# Designing a nanobody against SPCC1442.07c

The target is the ubiquitin and WLM domain-containing metalloprotease SPCC1442.07c from Schizosaccharomyces pombe.

Target sequence: GSIYTFNELVVLDYPHKDRALRYLERLRDDTGIKKIMDSHRWTVPLLSEMDPAEHTRHDSKTLGLNHNQGAHIELRLRTDRYDGFRDYKTVKSTLIHQLTHNVHGEHDSSFWELFRQLTKEADAADLL

Starting nanobody, numbered sequentially along the chain: DVQLVESGGGSVQAGGSLRLSCAASGRAPSSVMDAWFRQAPGKEREFVVAIFSKNKRTSYADSVKGRFTISVDNAKDTVYLQMNSLKPEDTAVYYCAAILATKGRRKLKEYWGLGTQVTVSS

Co-folded model of the target and the binder:
């Protein structure tokens, strides 16, 4: 298959881990995500669930992490109760935010311009 | 804590071979992924290869497929990268990386080596 994808998906030992895995699979297989990764030639070796007990802040910076320019992306999938899951559109937007960090480390104007572009590309793919 | 130390880098003529090693020091933790990345001057770091401890599946960048082979010696806590048919475009600093699971698999932690230089002359 395409090398512009997430090579491995990992979830943590919390309740409903099978649903958490399916959540990551849905993101990997999302038409918009696939489109933007293919267009930008991005390979992310590992996409994983973020420990719900870590990073207590609830802004976009704490909802996901991008380690070493896309070597490892973490996403917060769960609510504060750990047995519920966050809205898909919010988590997908967080993933696009983390993919933007493959190019821009700081939240400057270039970062937000690329983030908006990627969001438009993904949304356009979803209209099909 | 865990430290990764690369060795085996150096200079070689095009068509030659090198074998890189990445030794882990400290306790022998559960590995999720072991990988190699490389970075040439003025370029972004690029993925080379990963091996995932589930199933021992491997994934290679197209540019190295068929020429490079990753392997793991769990008894020595060492990851290897065998590089054959080397080309000048393989010149880069090579970094090993590991993603390890902590107690209960409730946390993943990422470790990187400091890198080893590989230079391939034409």
């Amino acid at each position: 298959g395409s090398i512009y994808t997430f090579n491995e998906l990992v979830v943590l030992d919390y309740p409903h881990k099978d649903r958490a895995l399916r959540y990551l699979e849905r993101l990997r297989d999302d038409t918009g995500i696939k489109k933007i990764m293919d267009s930008h030639r991005w390979t992310v070796p590992l996409l994983s669930e973020m420990d719900p007990a870590e990073h207590t802040r609830h802004d976009s910076k704490t909802l996901g992490l991008n380690h070493n320019q896309g070597a490892h992306i973490e996403l917060r999938l769960r609510t504060d109760r750990y047995d519920g899951f966050r809205d898909y559109k919010t988590v997908k937007s967080t993933l696009i935010h983390q993919l933007t960090h493959n190019v821009h480390g700081e939240h400057d104007s270039s970062f937000w311009e690329l983030f908006r572009q990627l969001t438009k590309e993904a949304d356009a793919a979803d209209l099909l | 804590d865990v430290q990764l130390v690369e060795s085996g880098g150096g200079s070689v003529q095009a068509g030659g071979s090198l074998r890189l090693s990445c030794a882990a020091s400290g306790r022998a933790p559960s590995s999720v992924m072991d990988a190699w990345f490389r970075q040439a001057p003025g370029k972004e770091r690029e993925f080379v290869v990963a091996i995932f401890s589930k199933n021992k599946r491997t994934s290679y960048a197209d540019s190295v497929k068929g020429r490079f082979t990753i392997s793991v010696d769990n008894a020595k806590d060492t990851v290897y990268l065998q590089m054959n048919s080397l080309k000048p475009e393989d010149t880069a600093v090579y970094y090993c990386a590991a993603i390890l699971a902590t107690k209960g698999r409730r946390k993943l932690k990422e470790y990187w080596g400091l890198g080893t230089q590989v230079t391939v002359s034409s």

Every structure and binding outcome here comes from prediction rather than measurement.

1. What does K107R, in the binder's CDR3 loop, do to the starting design? Predicted affinity rises. The lysine forms a salt bridge with target E54; arginine keeps it and also rests against target D51, while binder K103 gains a salt bridge to D51. Arginine's broader charged end may suit this acidic patch, although the benefit could also come through K103. This candidate becomes the running best.

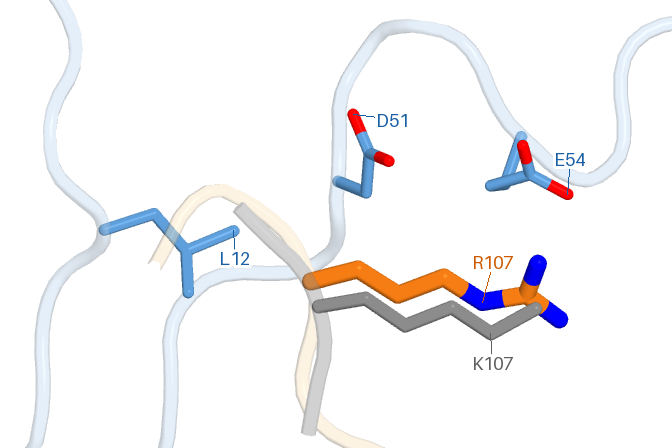
K107R is shown with the old side chain in gray, the new one in orange, and target L12, D51 and E54 in blue. Only one of the repeated predictions is pictured each time, with dashes for its possible hydrogen bonds; a bond that most other predictions lack is treated as absent in the text.

2. How does the binder respond to V32S in CDR1? Predicted binding is much weaker, so valine stays. It only grazes target V10 and L46, yet with serine the complex cannot be modelled reliably. So light a contact hardly explains the loss; perhaps the nonpolar valine also supports the shape of its loop.

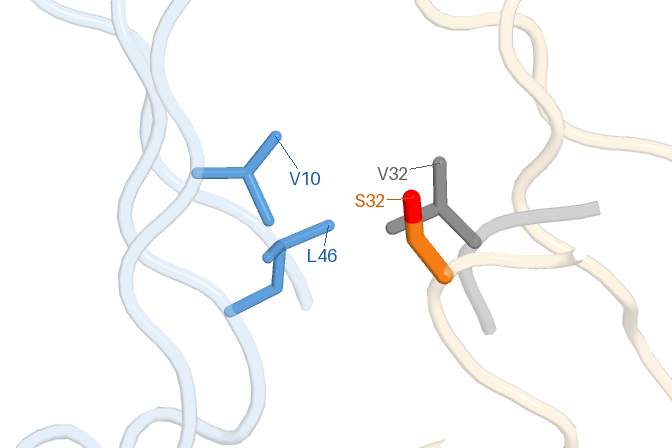
V32S is shown beside target V10 and L46.

3. What happens when F52W in CDR2 is combined with G104N in CDR3? The pair is computed to be strongly unfavorable and is dropped. In the running best, binder F52 lies against target N7, E8 and P45, and binder G104 brushes target D13. The candidate has no dependable placement on the target. Both replacements add bulk, so crowding is plausible, but neither can be singled out.

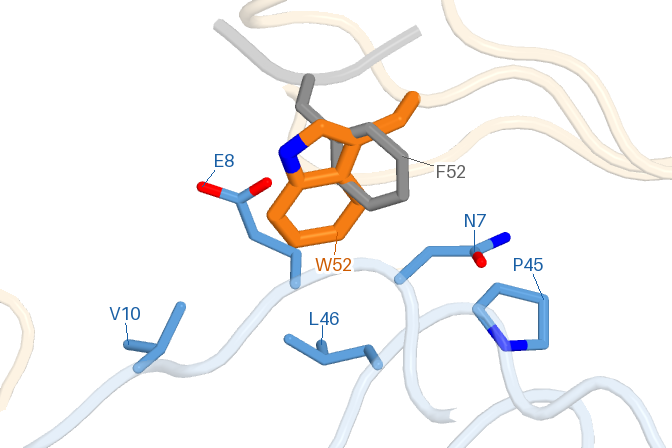
F52W is shown among target N7, E8, V10, P45 and L46.

4. What about changing that CDR3 glycine alone, with G104L? Predicted affinity falls sharply, and glycine is retained. Its faint contact with target D13 offers little explanation, and the leucine version yields no trustworthy complex to inspect. Glycine permits backbone angles that other residues resist, so the loop may need it to turn. That would also fit the previous candidate.

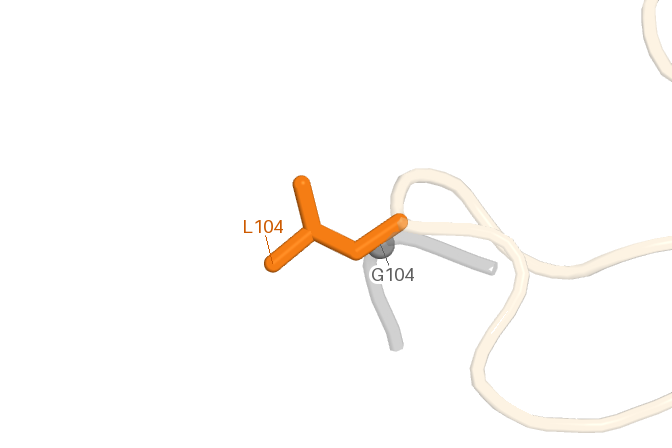
G104L is shown with no target residue close enough to be drawn.

5. Where does R57Y, in CDR2, take the design? Predicted binding is weaker, and the running best stands. Arginine makes a hydrogen bond to the backbone of target N7 and a salt bridge with target E8, whereas tyrosine simply leans on N7. A neutral aromatic ring may be a poorer neighbor for the acidic E8 than a flexible, positive side chain.

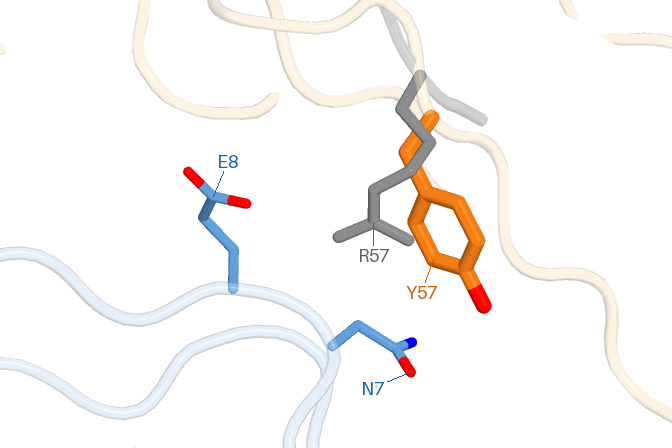
R57Y is shown next to target N7 and E8.

6. How do the CDR3 replacements K103V and R107T fare together? They are computed to be highly unfavorable, and neither is kept. Beforehand, binder K103 and R107 form salt bridges with target D51 and E54, respectively; afterward, no reliable binding arrangement emerges. Stripping positive charge from beside an acidic patch is a likely cause, though the share of each replacement is unknown.

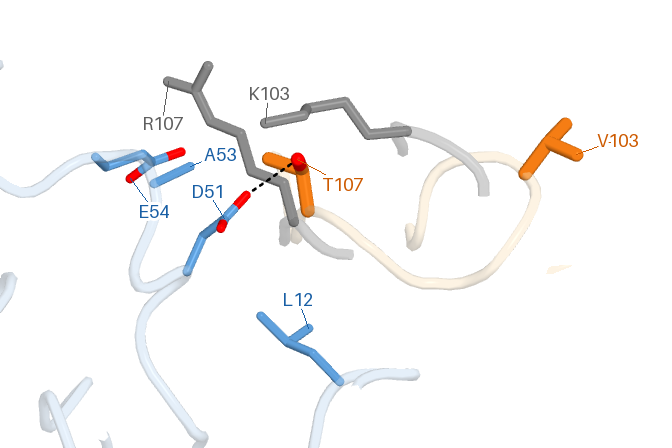
R107T and K103V are shown with target L12, D51, A53 and E54.

7. What follows from R105Q in the same loop? Predicted affinity falls, so the replacement is discarded. Glutamine preserves the arginine's backbone-to-backbone hydrogen bond with target D13 and adds a hydrogen bond to the backbone of target V11. However, binder K103 loses its salt bridge to target D51. That loss, or the loop's reduced positive charge, may outweigh the new bond.

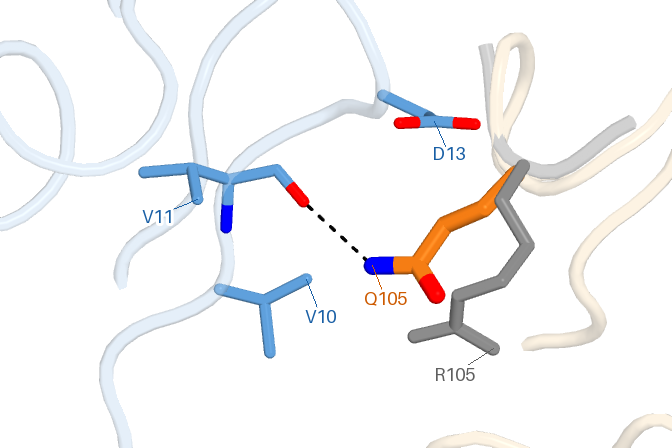
R105Q is shown alongside target V10, V11 and D13.

8. Back in CDR2, what is the effect of R57K? Predicted binding is stronger, making this the running best. Lysine gives up arginine's hydrogen bond to target N7 and salt bridge with target E8, and only skims those residues, so the contacts do not account for the gain. Taken with the tyrosine result, this suggests that positive charge is useful here even without a direct salt bridge.

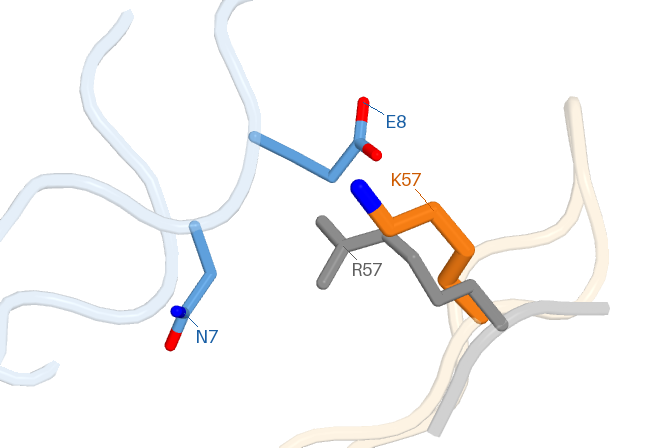
R57K is shown near target N7 and E8.

9. What comes of pairing S59G in CDR2 with R106Y in CDR3? Predicted affinity falls steeply, and both are set aside. In the running best, binder S59 hydrogen-bonds to target N7, while binder R106 bonds to the backbone of target D13 and lies along D13 and Y14. The candidate cannot be placed on the target with confidence. Disrupting either set of contacts could be responsible.

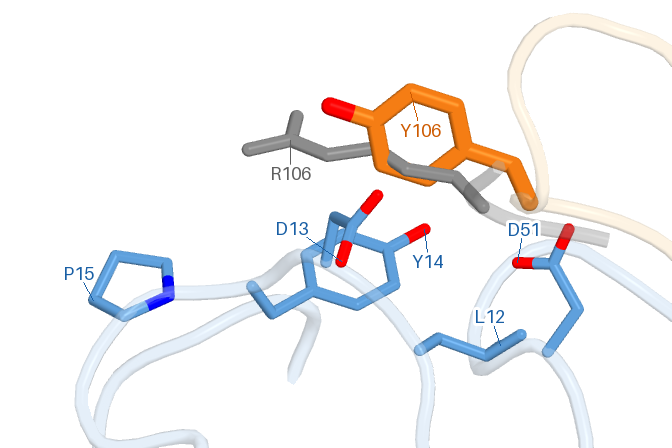
R106Y is shown with target L12, D13, Y14, P15 and D51.

10. How does the design fare with K54R in CDR2 plus R105G in CDR3? The combination is computed to be favorable, and both carry forward. Binder K54 only just reaches target E8 and L9, whereas arginine forms a salt bridge with E8; meanwhile, binder N55 loses its hydrogen bond to E8. Glycine keeps the backbone bond to target D13, which requires no side chain. The new salt bridge or a freer loop could help, but their effects cannot be separated.

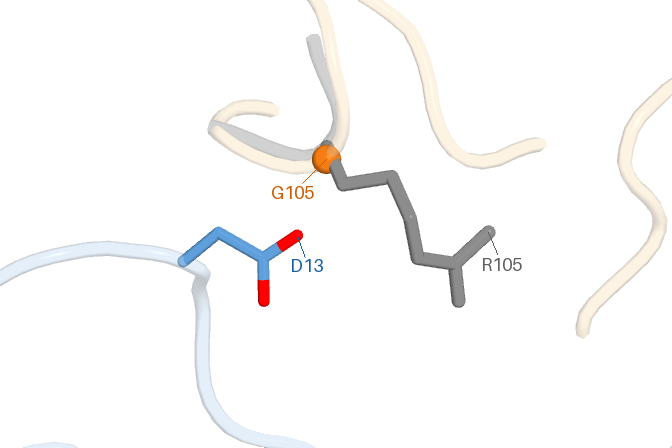
R105G is shown beside target D13.

11. What does F52I do in CDR2? Predicted affinity rises, and isoleucine joins the running best. It touches target N7, E8 and P45, just as phenylalanine does. Nearby, binder V32 now settles against target L46, and binder M33 and A50 against target P45. In exchange, binder F37 and E44 lose their packing with target A71 and Q69, respectively, and binder S59 loses its hydrogen bond to target N7. The smaller side chain may let its neighbors close in on the nonpolar P45 and L46.

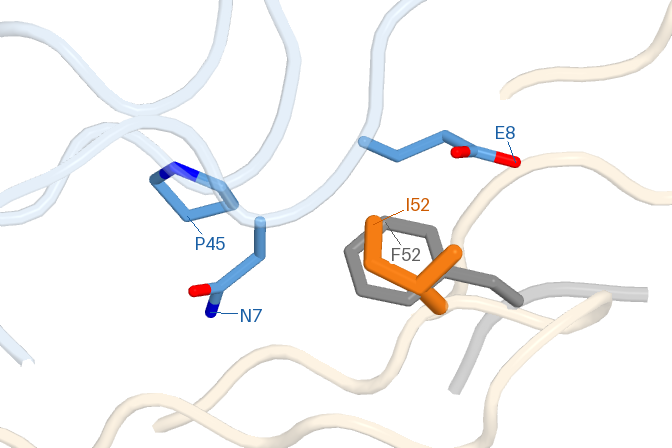
F52I is shown against target N7, E8 and P45.

12. Does S59T, also in CDR2, make a difference? Predicted binding is about the same, so serine remains. Serine by now sits at the fringe of target N7, T43 and P45, while threonine hydrogen-bonds to N7 and nestles against T43 and P45. Binder M33 gains contact with target L46, but binder I52 loses its packing with target N7. These shifts may offset one another.

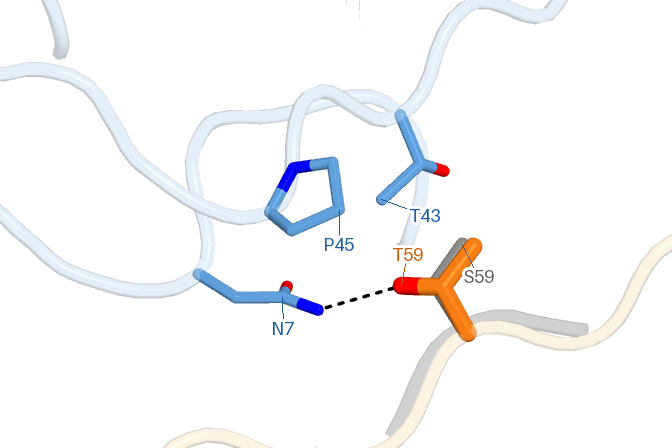
S59T is shown with target N7, T43 and P45.

13. What if R107K restores the original CDR3 lysine? Predicted affinity holds roughly steady, and the running best keeps arginine. At this stage arginine merely brushes target L12, while lysine forms a salt bridge with target D51 for no evident gain. Arginine's earlier advantage therefore seems to depend on the rest of the design, which has since changed.

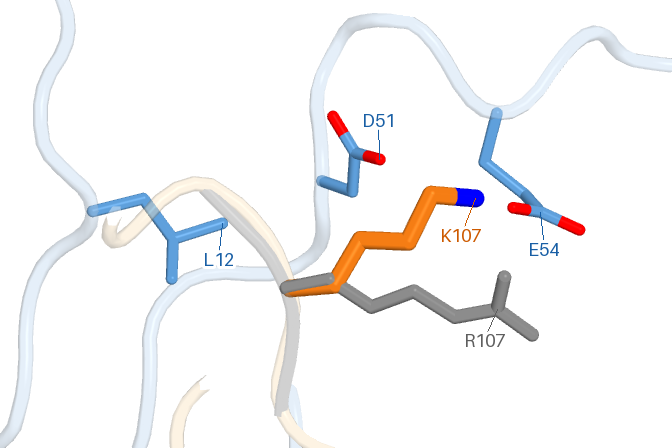
R107K is shown near target L12, D51 and E54.

14. How does the CDR2 replacement I52V turn out? It is computed to be about neutral, and isoleucine stays. Valine, smaller by a carbon, keeps the packing with target N7 and E8 but loses that with target P45. Reaching P45 from this position thus appears dispensable, with either compact, branched side chain fitting the space.

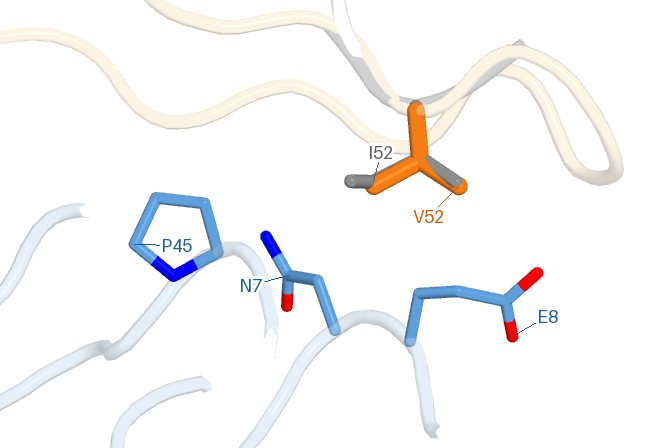
I52V is shown beside target N7, E8 and P45.

15. What does reversing a CDR3 charge with E110R bring? Predicted binding is essentially unchanged, and glutamate is kept. Both side chains hydrogen-bond to target N68; arginine also lies against target H67 and bonds to target H72, while binder F37 regains contact with target A71. Since the additions bring no clear benefit, a polar link to N68 may matter more than the sign of the charge.

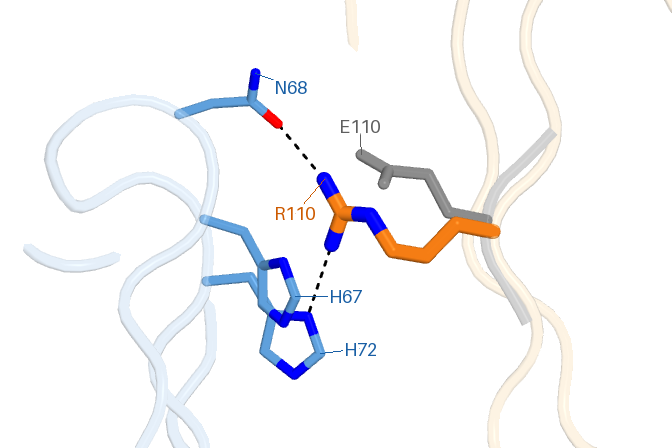
E110R is shown with target H67, N68 and H72.

16. What is the result of I52R in CDR2? Predicted binding is far weaker, leaving the running best as it is. Isoleucine fits against target N7, E8 and P45, but arginine gives no credible model of the complex. Although E8 is acidic, a long, charged side chain is probably hard to accommodate where a compact, nonpolar one packs well.

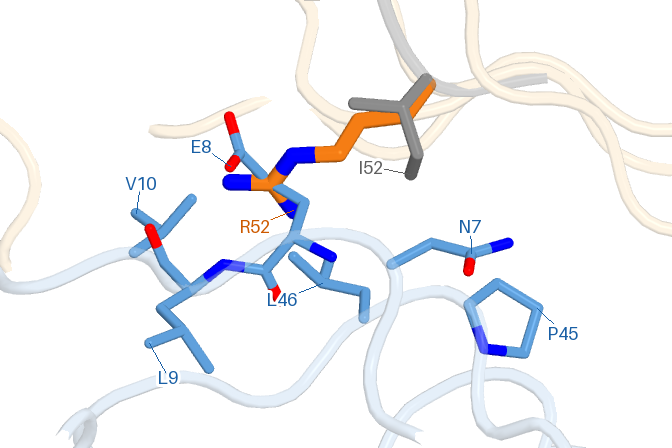
I52R is laid onto the earlier design's pose, with target N7, E8, L9, V10, P45 and L46.

The best design overall carries F52I, K54R, R57K, R105G and K107R. Its predicted binding is much stronger than that of the starting nanobody, and its interface is modelled with confidence.

Final sequence: DVQLVESGGGSVQAGGSLRLSCAASGRAPSSVMDAWFRQAPGKEREFVVAIISRNKKTSYADSVKGRFTISVDNAKDTVYLQMNSLKPEDTAVYYCAAILATKGGRRLKEYWGLGTQVTVSS

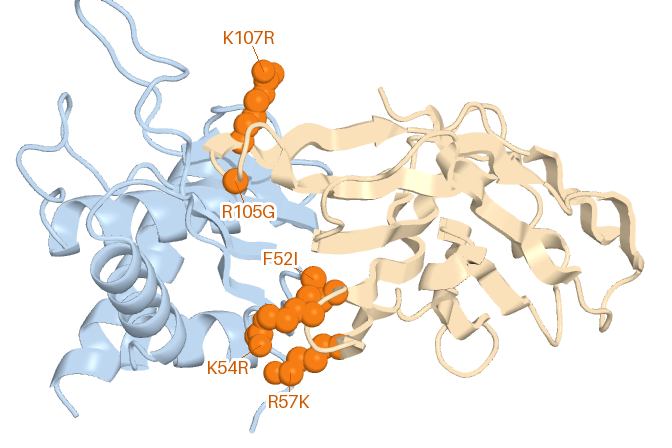
The whole final complex is shown with the target in pale blue, the binder in pale orange, and side chains that differ from the start as orange spheres.

Around target P45 and L46, the predictions favor nonpolar packing, supplied by binder V32, M33, F47, A50, I52 and I99. Binder position 52 does best with a compact, branched side chain, either isoleucine or valine. Beside target N7 and E8, they favor lysine at binder position 57 and arginine at 54, though the latter is tested only together with G105.

In the binder's CDR3, the favored design holds the backbone of target D13 through G105 and R106, keeps glycine at 104 and lysine at 103, and accepts lysine or arginine at 107. Position 110 reaches target N68 with either glutamate or arginine. Binder L108 rests on target V10, and the binder's framework residues F37 and W112 on target N68, but these positions are untested.

The predictions argue against serine at binder position 32, arginine at 52, tyrosine at 57, leucine at 104 and glutamine at 105. They also disfavor the pairs F52W with G104N, K103V with R107T, and S59G with R106Y. Extra contacts alone, as at binder positions 59 and 110, are not enough to raise predicted affinity.